# Designing a minibinder against RsmD

The target is 16S rRNA (guanine(966)-N(2))-methyltransferase RsmD.

Target sequence: MLGKVRPTTGKVLESILSTLDDYWEGARVLDLFAGSGSLGLAAQAHGAREVVAVEGHSKVAAPLRKKLQLIVGVLPAALSKVEGRFDIILGDPPYGVPEGPSTLALLSPLLEPDGWIVWEHHHKDPYPDPVPGLSLWRCRRFGETAVSYYRQGGISPD

Starting binder sequence: QEERRYESFNLASRLFIKLYSMEDEEEREAFREEIDEAFEKDELLLMYFLQLQIYFYKAMIAADPEKAEEYGELLKEAEEKYRKLKKRLQ

Structure prediction before any mutation:
Amino acid sequence: MLGKVRPTTGKVLESILSTLDDYWEGARVLDLFAGSGSLGLAAQAHGAREVVAVEGHSKVAAPLRKKLQLIVGVLPAALSKVEGRFDIILGDPPYGVPEGPSTLALLSPLLEPDGWIVWEHHHKDPYPDPVPGLSLWRCRRFGETAVSYYRQGGISPD
Amino acid sequence: QEERRYESFNLASRLFIKLYSMEDEEEREAFREEIDEAFEKDELLLMYFLQLQIYFYKAMIAADPEKAEEYGELLKEAEEKYRKLKKRLQ
Repeated sequence: MLGKVRPTTGKVLESILSTLDDYWEGARVLDLFAGSGSLGLAAQAHGAREVVAVEGHSKVAAPLRKKLQLIVGVLPAALSKVEGRFDIILGDPPYGVPEGPSTLALLSPLLEPDGWIVWEHHHKDPYPDPVPGLSLWRCRRFGETAVSYYRQGGISPD
Repeated sequence: QEERRYESFNLASRLFIKLYSMEDEEEREAFREEIDEAFEKDELLLMYFLQLQIYFYKAMIAADPEKAEEYGELLKEAEEKYRKLKKRLQ
């Protein structure tokens, strides 16, 4: 299943929403590799004040324009179009491609000091560690899917 | 000092995005030469850029082991530069 995007399951989504239950209300949220927008729309439904979605496939992205702020662009390059910092950053990259870890490595400057990154990936995807500027808080596994939660880390080299 | 480290990391990230988004090899090489001049003036900036570069090369190799010969050499070069720079900045 290299390179294919998998939809977030209801169980995974419920876990993400519950884990960050205290953080959705009023949050500025970035939804990377948005796909159908399920993560971003759920954030909106839980009280996020603003959701910005990034999706590279214009056809996949088109329905989202009526519901969310949408940036059409391929990641990580499309990060140049993202402005400001976010309280929560969500990502659901295609499995097995370098764009997943490459995008994650660039997110620390876009994250508020007390912010969260939630990264959905295949549990076997080899994400190098440590991720520059970020600290892994927890990784939870749901079958083949893993969800990793990051906070701002130290920005010390190493 | 913490604010300076953040600013350098942010700039390194923006330079990295720009460099690796360029499609024209001549423009990319000209830009690489330009940022090399910035690195000579700001070794902290260089350190963060190398950190991103190392992570990127590791990610490329992990996603496609057939690229290990090409990216493996680039990775080793970046790691050696990073190691020397860290030692100098101790």

All structures and binding outcomes here are computational predictions, not measurements.

## Trial 1: Ala78

The predicted binding outcome for changing the binder's alanine 78 to serine, compared with the starting design, is a large loss. Ala78, in helix 4, makes no lasting contact with the target, yet the serine variant cannot be placed confidently in a complex. Contacts do not explain this. Serine is more polar and less helix-friendly than alanine, so it may unsettle the binder's fold. The starting design remains the running best.

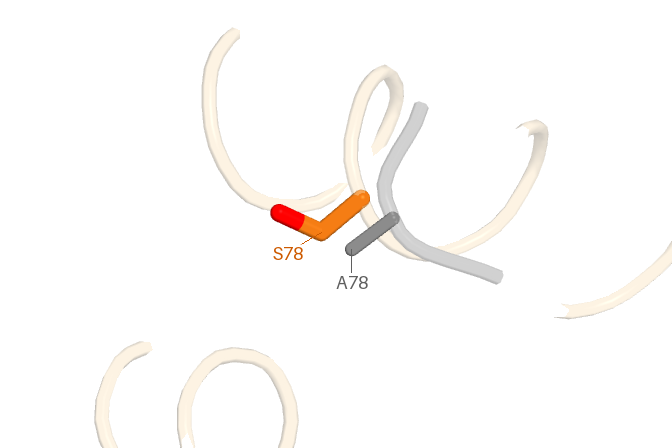
Binder alanine 78 to serine, with the old side chain gray and the new one orange; target residues, blue in these close-ups, are too distant to appear here. Only one of the repeated predictions is pictured each time, with dashes for its possible hydrogen bonds; a bond that most other predictions lack is treated as absent in the text.

## Trial 2: Phe16

With binder phenylalanine 16 changed to methionine, predicted binding improves. Phe16, in helix 1, only grazes the target's Leu106, whereas Met16 packs against it. A flexible hydrophobic chain probably fits this leucine better than a rigid ring does.

Other contacts shift too. Binder Ser13 now meets target Pro109, while binder Tyr6 loses its hydrogen bond to that proline's backbone and Phe9 loses its packing there. Binder Leu52 also leaves target Leu106. The Met16 design becomes the running best.

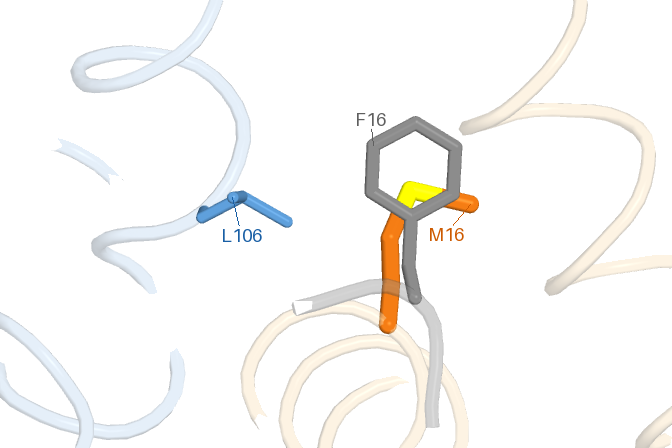
Binder phenylalanine 16 to methionine, beside target Leu106.

## Trial 3: Arg32

Changing binder arginine 32 to lysine gives a design probably indistinguishable from the running best in predicted binding. Neither side chain at this helix 2 position keeps contact with the target, and both are positively charged, so the interface has little reason to respond. Arg32 stays.

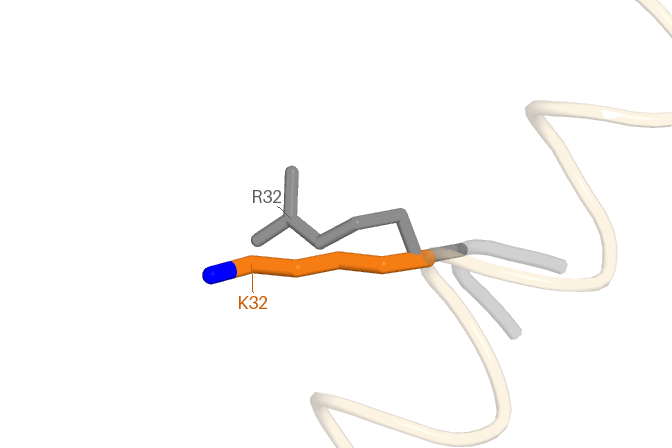
Binder arginine 32 to lysine, with no target residue near enough to show.

## Trial 4: Ile17 and Gln51

Binder isoleucine 17 to alanine plus glutamine 51 to methionine, versus the running best: predicted to bind worse. Ile17, in helix 1, rests on the target's Leu79, Ser80 and Leu106, but the much shorter alanine only brushes Ala77 and Leu106. In helix 3, Gln51 packs against target Pro132, while methionine makes only glancing contact with Pro132, Ile155 and Pro157.

Binder Leu52 regains target Leu106, but that is not enough. Looser packing at both sites is a plausible cause, though their shares cannot be separated. Neither change is kept.

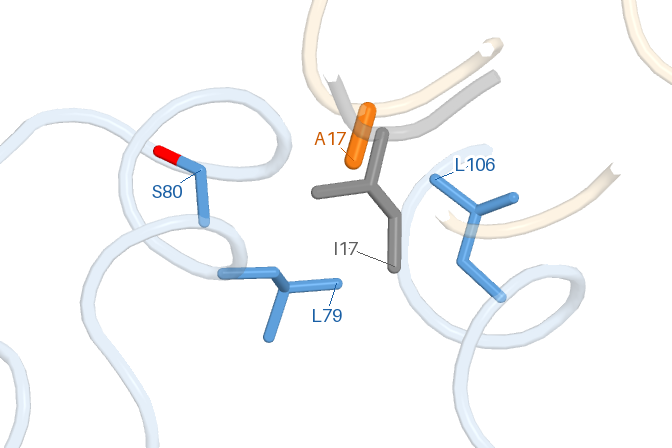
Binder isoleucine 17 to alanine, with target Leu79, Ser80 and Leu106.

## Trial 5: Tyr55

For binder tyrosine 55 to asparagine, the computed binding outcome against the running best is a large loss. Tyr55, in helix 3, lies against the target's Pro101, Ala105, Pro128, Val131 and Pro132 and hydrogen-bonds to the Pro128 backbone. With asparagine, no reliable bound arrangement emerges. A short polar side chain presumably cannot cover this proline-rich surface, which suggests that the tyrosine anchors the interface. Tyr55 stays.

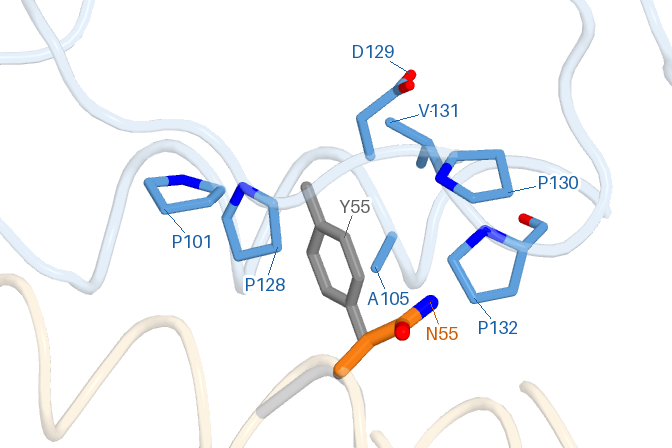
Binder tyrosine 55 to asparagine, overlaid on the earlier design's pose, among target Pro101, Ala105 and Pro128 through Pro132.

## Trial 6: Gln90

With binder glutamine 90 changed to asparagine, modelled binding holds steady. This last residue of the chain sits in a loop and only skims the target's Pro157 and Asp158. The shorter amide still skims Pro157, so little seems to be at stake. The change is dropped.

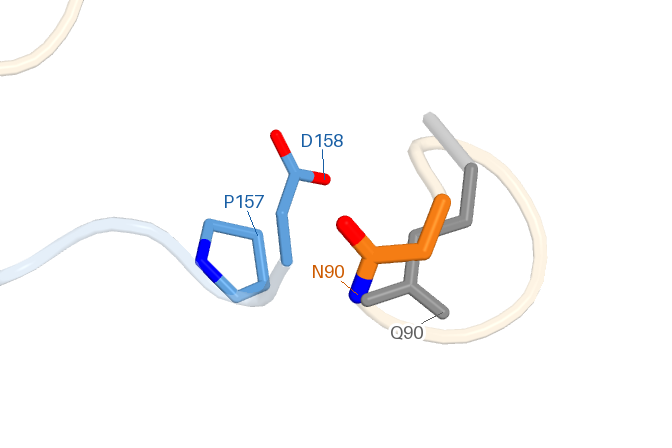
Binder glutamine 90 to asparagine, near target Pro157 and Asp158.

## Trial 7: Tyr6 and Ala62

Changing binder tyrosine 6 to glutamine and alanine 62 to lysine is predicted to leave binding probably no different from the running best. Tyr6, in helix 1, hydrogen-bonds to the target's Gly153 backbone and packs against Gly153 and Ile155. Glutamine keeps the Ile155 contact but bonds to target Ser108 instead.

In helix 3, Ala62 packs against target Pro126, whereas lysine bonds to that residue's backbone and leans on Pro128. Both sites exchange one interaction for another, which may explain the even result. Neither change is carried forward.

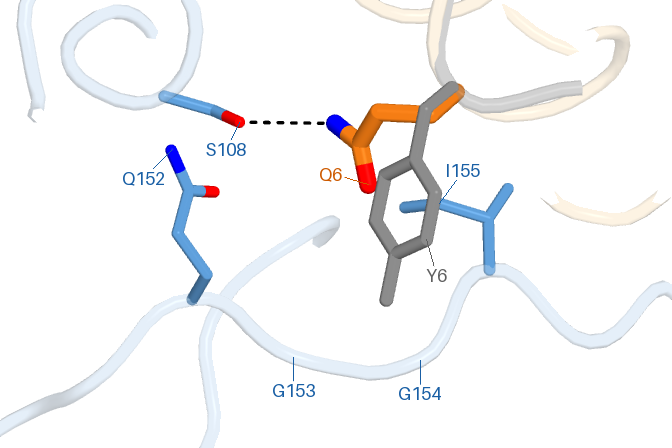
Binder tyrosine 6 to glutamine, with target Ser108 and Gln152 through Ile155.

## Trial 8: Lys86

Binder lysine 86 to arginine, versus the running best: about equivalent in predicted binding. Lys86, in helix 4, packs against Pro157 and Asp158 at the end of the target chain. Arginine keeps both contacts and hydrogen-bonds to their backbones. Such bonds may be worth little on a chain end that is probably mobile and exposed to water. Lys86 stays.

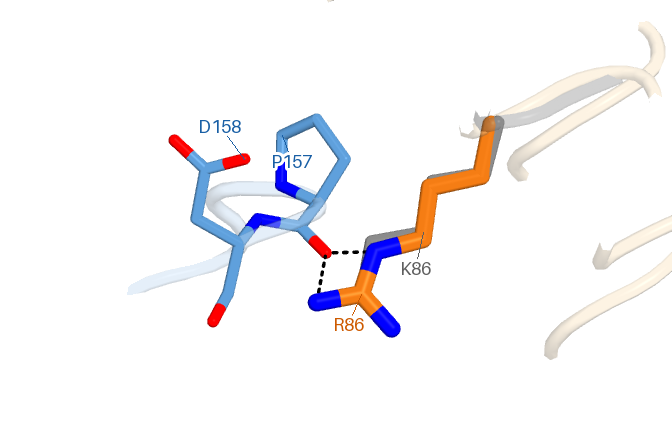
Binder lysine 86 to arginine, beside target Pro157 and Asp158.

## Trial 9: Tyr6 and Phe56

The predicted binding outcome for binder tyrosine 6 to arginine together with phenylalanine 56 to asparagine, relative to the running best, is a gain. Like tyrosine, Arg6 bonds to the target's Gly153 backbone and packs against Ile155. Its long side chain, with several hydrogen-bond donors, also reaches target Ser108, combining the bonds that tyrosine and glutamine make separately.

In helix 3, Phe56 hardly meets target Ser102, whereas the small amide of Asn56 hydrogen-bonds to it. Both changes give a target serine a polar partner, and either or both could account for the gain. This design becomes the running best.

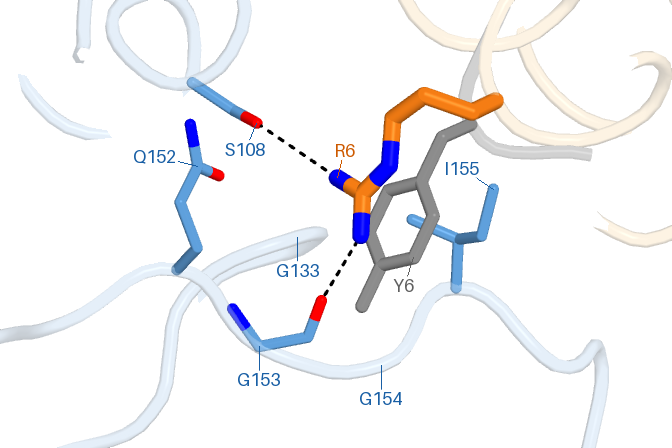
Binder tyrosine 6 to arginine, with target Ser108, Gly133 and Gln152 through Ile155.

## Trial 10: Glu33 and Met47

With binder glutamate 33 changed to alanine and methionine 47 to leucine, computed binding holds steady. Position 33, in helix 2, has no persistent target contact either way. In helix 3, leucine packs against target Pro157 as methionine does, one hydrophobic chain standing in for another. Binder Arg6 adds a hydrogen bond to target Gln152 and binder Phe9 meets target Ser108, without evident benefit. Neither change is kept.

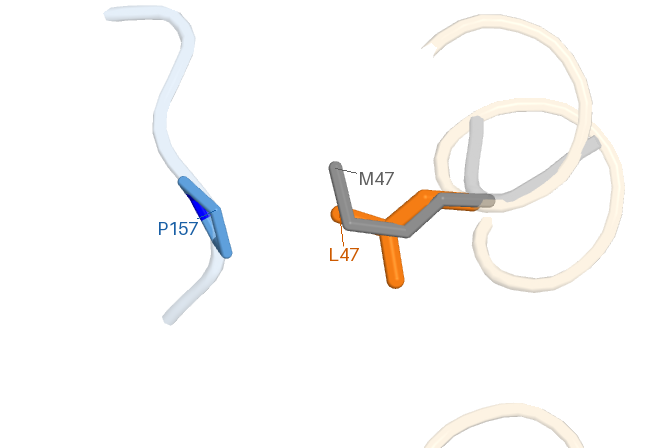
Binder methionine 47 to leucine, beside target Pro157.

## Trial 11: Ser13

Changing binder serine 13 to alanine probably makes no difference to predicted binding relative to the running best. Both small residues pack against target Pro109 from helix 1, so the hydroxyl appears dispensable. Binder Arg6 and Phe9 again pick up target Gln152 and Ser108, respectively. Ser13 stays.

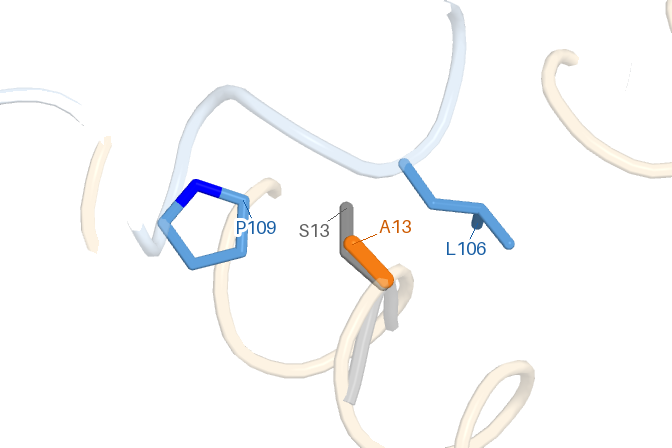
Binder serine 13 to alanine, with target Leu106 and Pro109.

## Trial 12: Tyr20

Binder tyrosine 20 to valine, versus the running best: about the same in modelled binding. Tyr20, in helix 1, covers the target's Pro76, Ala77 and Leu106, while valine only grazes Ala77. Binder Ser21 now packs against that alanine, and binder Phe9 against target Ser108. These contacts may compensate, or the ring may contribute less than its footprint suggests. Tyr20 is retained.

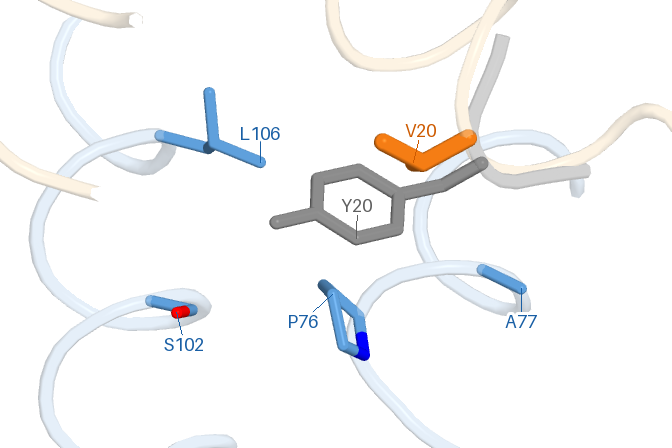
Binder tyrosine 20 to valine, with target Pro76, Ala77, Ser102 and Leu106.

## Trial 13: Leu52 and Tyr55

For binder leucine 52 to tyrosine with tyrosine 55 to tryptophan, the expected binding outcome against the running best is a loss. Both helix 3 residues touch more of the target. Tyr52 adds Ala105 and Leu106 to leucine's Pro132 contact. Trp55 keeps tyrosine's packing and adds target Tyr127, but its backbone hydrogen bond moves from Pro128 to Pro101.

In helix 1, binder Phe9 gains target Ser108 and Pro109, and binder Ser13 bonds to the target's Leu106 backbone. However, binder Arg6 loses its bonds to target Ser108 and Gly153. The added bulk may shift the binder enough to break them, though neither change can be blamed alone. Both are discarded.

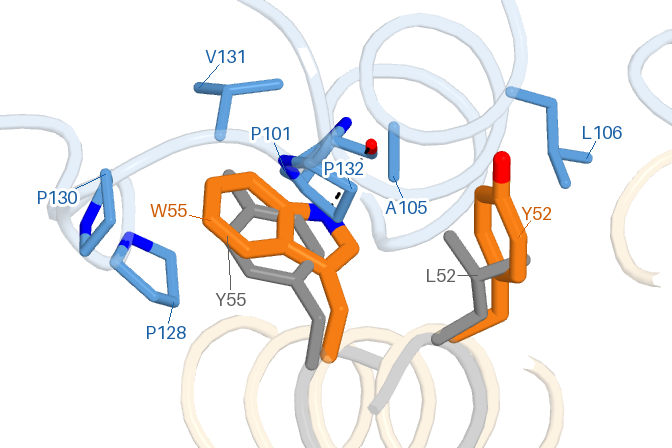
Binder leucine 52 to tyrosine and tyrosine 55 to tryptophan, with target Pro101, Ala105, Leu106, Pro128 and Pro130 through Pro132.

## Trial 14: Met47 and Ala59

With binder methionine 47 changed to leucine and alanine 59 to isoleucine, predicted binding is essentially unchanged. Leu47 again keeps the contact with target Pro157. Farther along helix 3, Ile59 adds target Pro98 to alanine's contacts with Pro101 and Pro128. Binder Phe9 gains target Ser108, but binder Tyr55 loses target Pro101, so the larger side chain may simply redistribute the packing. The running best stands.

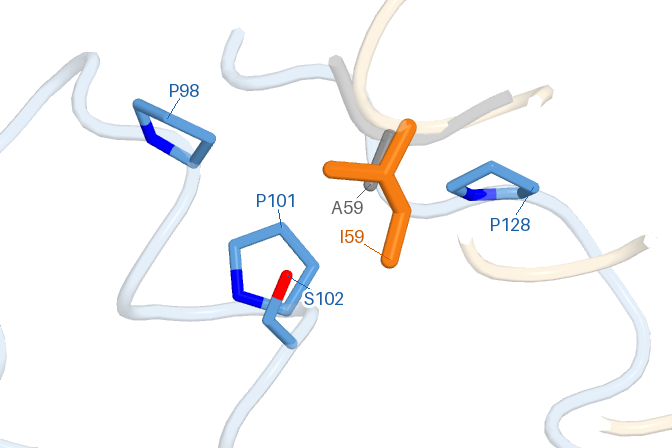
Binder alanine 59 to isoleucine, with target Pro98, Pro101, Ser102 and Pro128.

## Trial 15: Tyr55 and Ala59

Changing binder tyrosine 55 to arginine and alanine 59 to threonine gives a complex predicted to be far looser than the running best. Arg55 bonds to the target's Pro128 and Pro130 backbones and still packs against Pro128 and Pro132, but it gives up Pro101, Ala105 and Val131. Thr59 keeps target Pro101 and trades Pro128 for Pro98. Binder Lys58 also loses target Pro128, while binder Leu52 gains target Leu106.

A charged chain is probably a poor substitute for a ring on this nonpolar surface. That fits the asparagine result at position 55, although Thr59 may contribute. Neither change is kept.

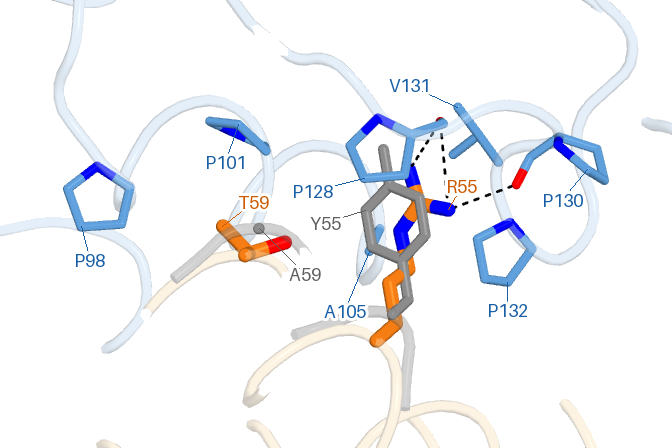
Binder tyrosine 55 to arginine and alanine 59 to threonine, with target Pro98, Pro101, Ala105, Pro128 and Pro130 through Pro132.

## The overall best design

The best design comes from trial 9 and carries three changes: tyrosine 6 to arginine, phenylalanine 16 to methionine and phenylalanine 56 to asparagine. It is predicted to bind far better than the starting design, and its interface is modelled with confidence.

Final binder sequence: QEERRRESFNLASRLMIKLYSMEDEEEREAFREEIDEAFEKDELLLMYFLQLQIYNYKAMIAADPEKAEEYGELLKEAEEKYRKLKKRLQ

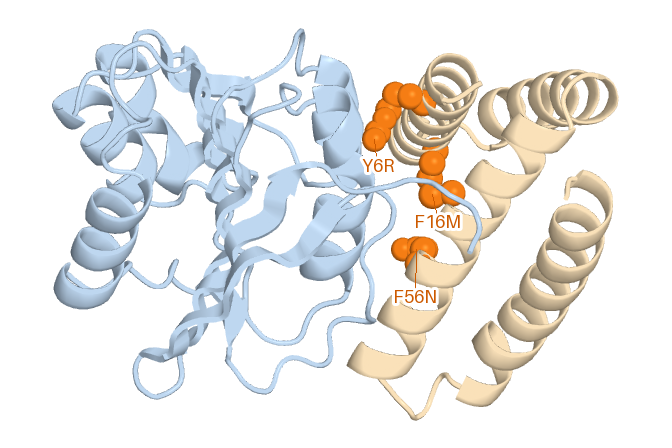
The whole final complex, with the target pale blue, the binder pale orange and the side chains that differ from the start as orange spheres.

## What this target wants from a binder

The predictions favor hydrophobic packing from binder helices 1 and 3, supported by well-placed hydrogen bonds. The clearest preference is for tyrosine at binder position 55, covering target Pro101, Ala105, Pro128, Val131 and Pro132 while bonding to the Pro128 backbone. Around target Leu106, they favor flexible methionine at binder position 16. Ile17 and Gln51 are worth keeping, although they are tested only together. The same caution applies to the favored polar pair: Arg6 spanning target Ser108 and Gly153, and Asn56 meeting target Ser102.

Binder Arg5, Phe9 and Tyr48 also gather around target Ile155, but their preferences are untested. Binder positions 13, 20, 32, 86 and 90 tolerate the single changes tried, and position 47 appears to accept leucine.

The predictions argue against short polar or charged replacements for Tyr55, enlarging positions 52 and 55 together, and serine at position 78 despite its lack of target contact. Extra contacts alone do not reliably improve predicted binding, and the modelled target appears to favor side chains that fit without disturbing their neighbors.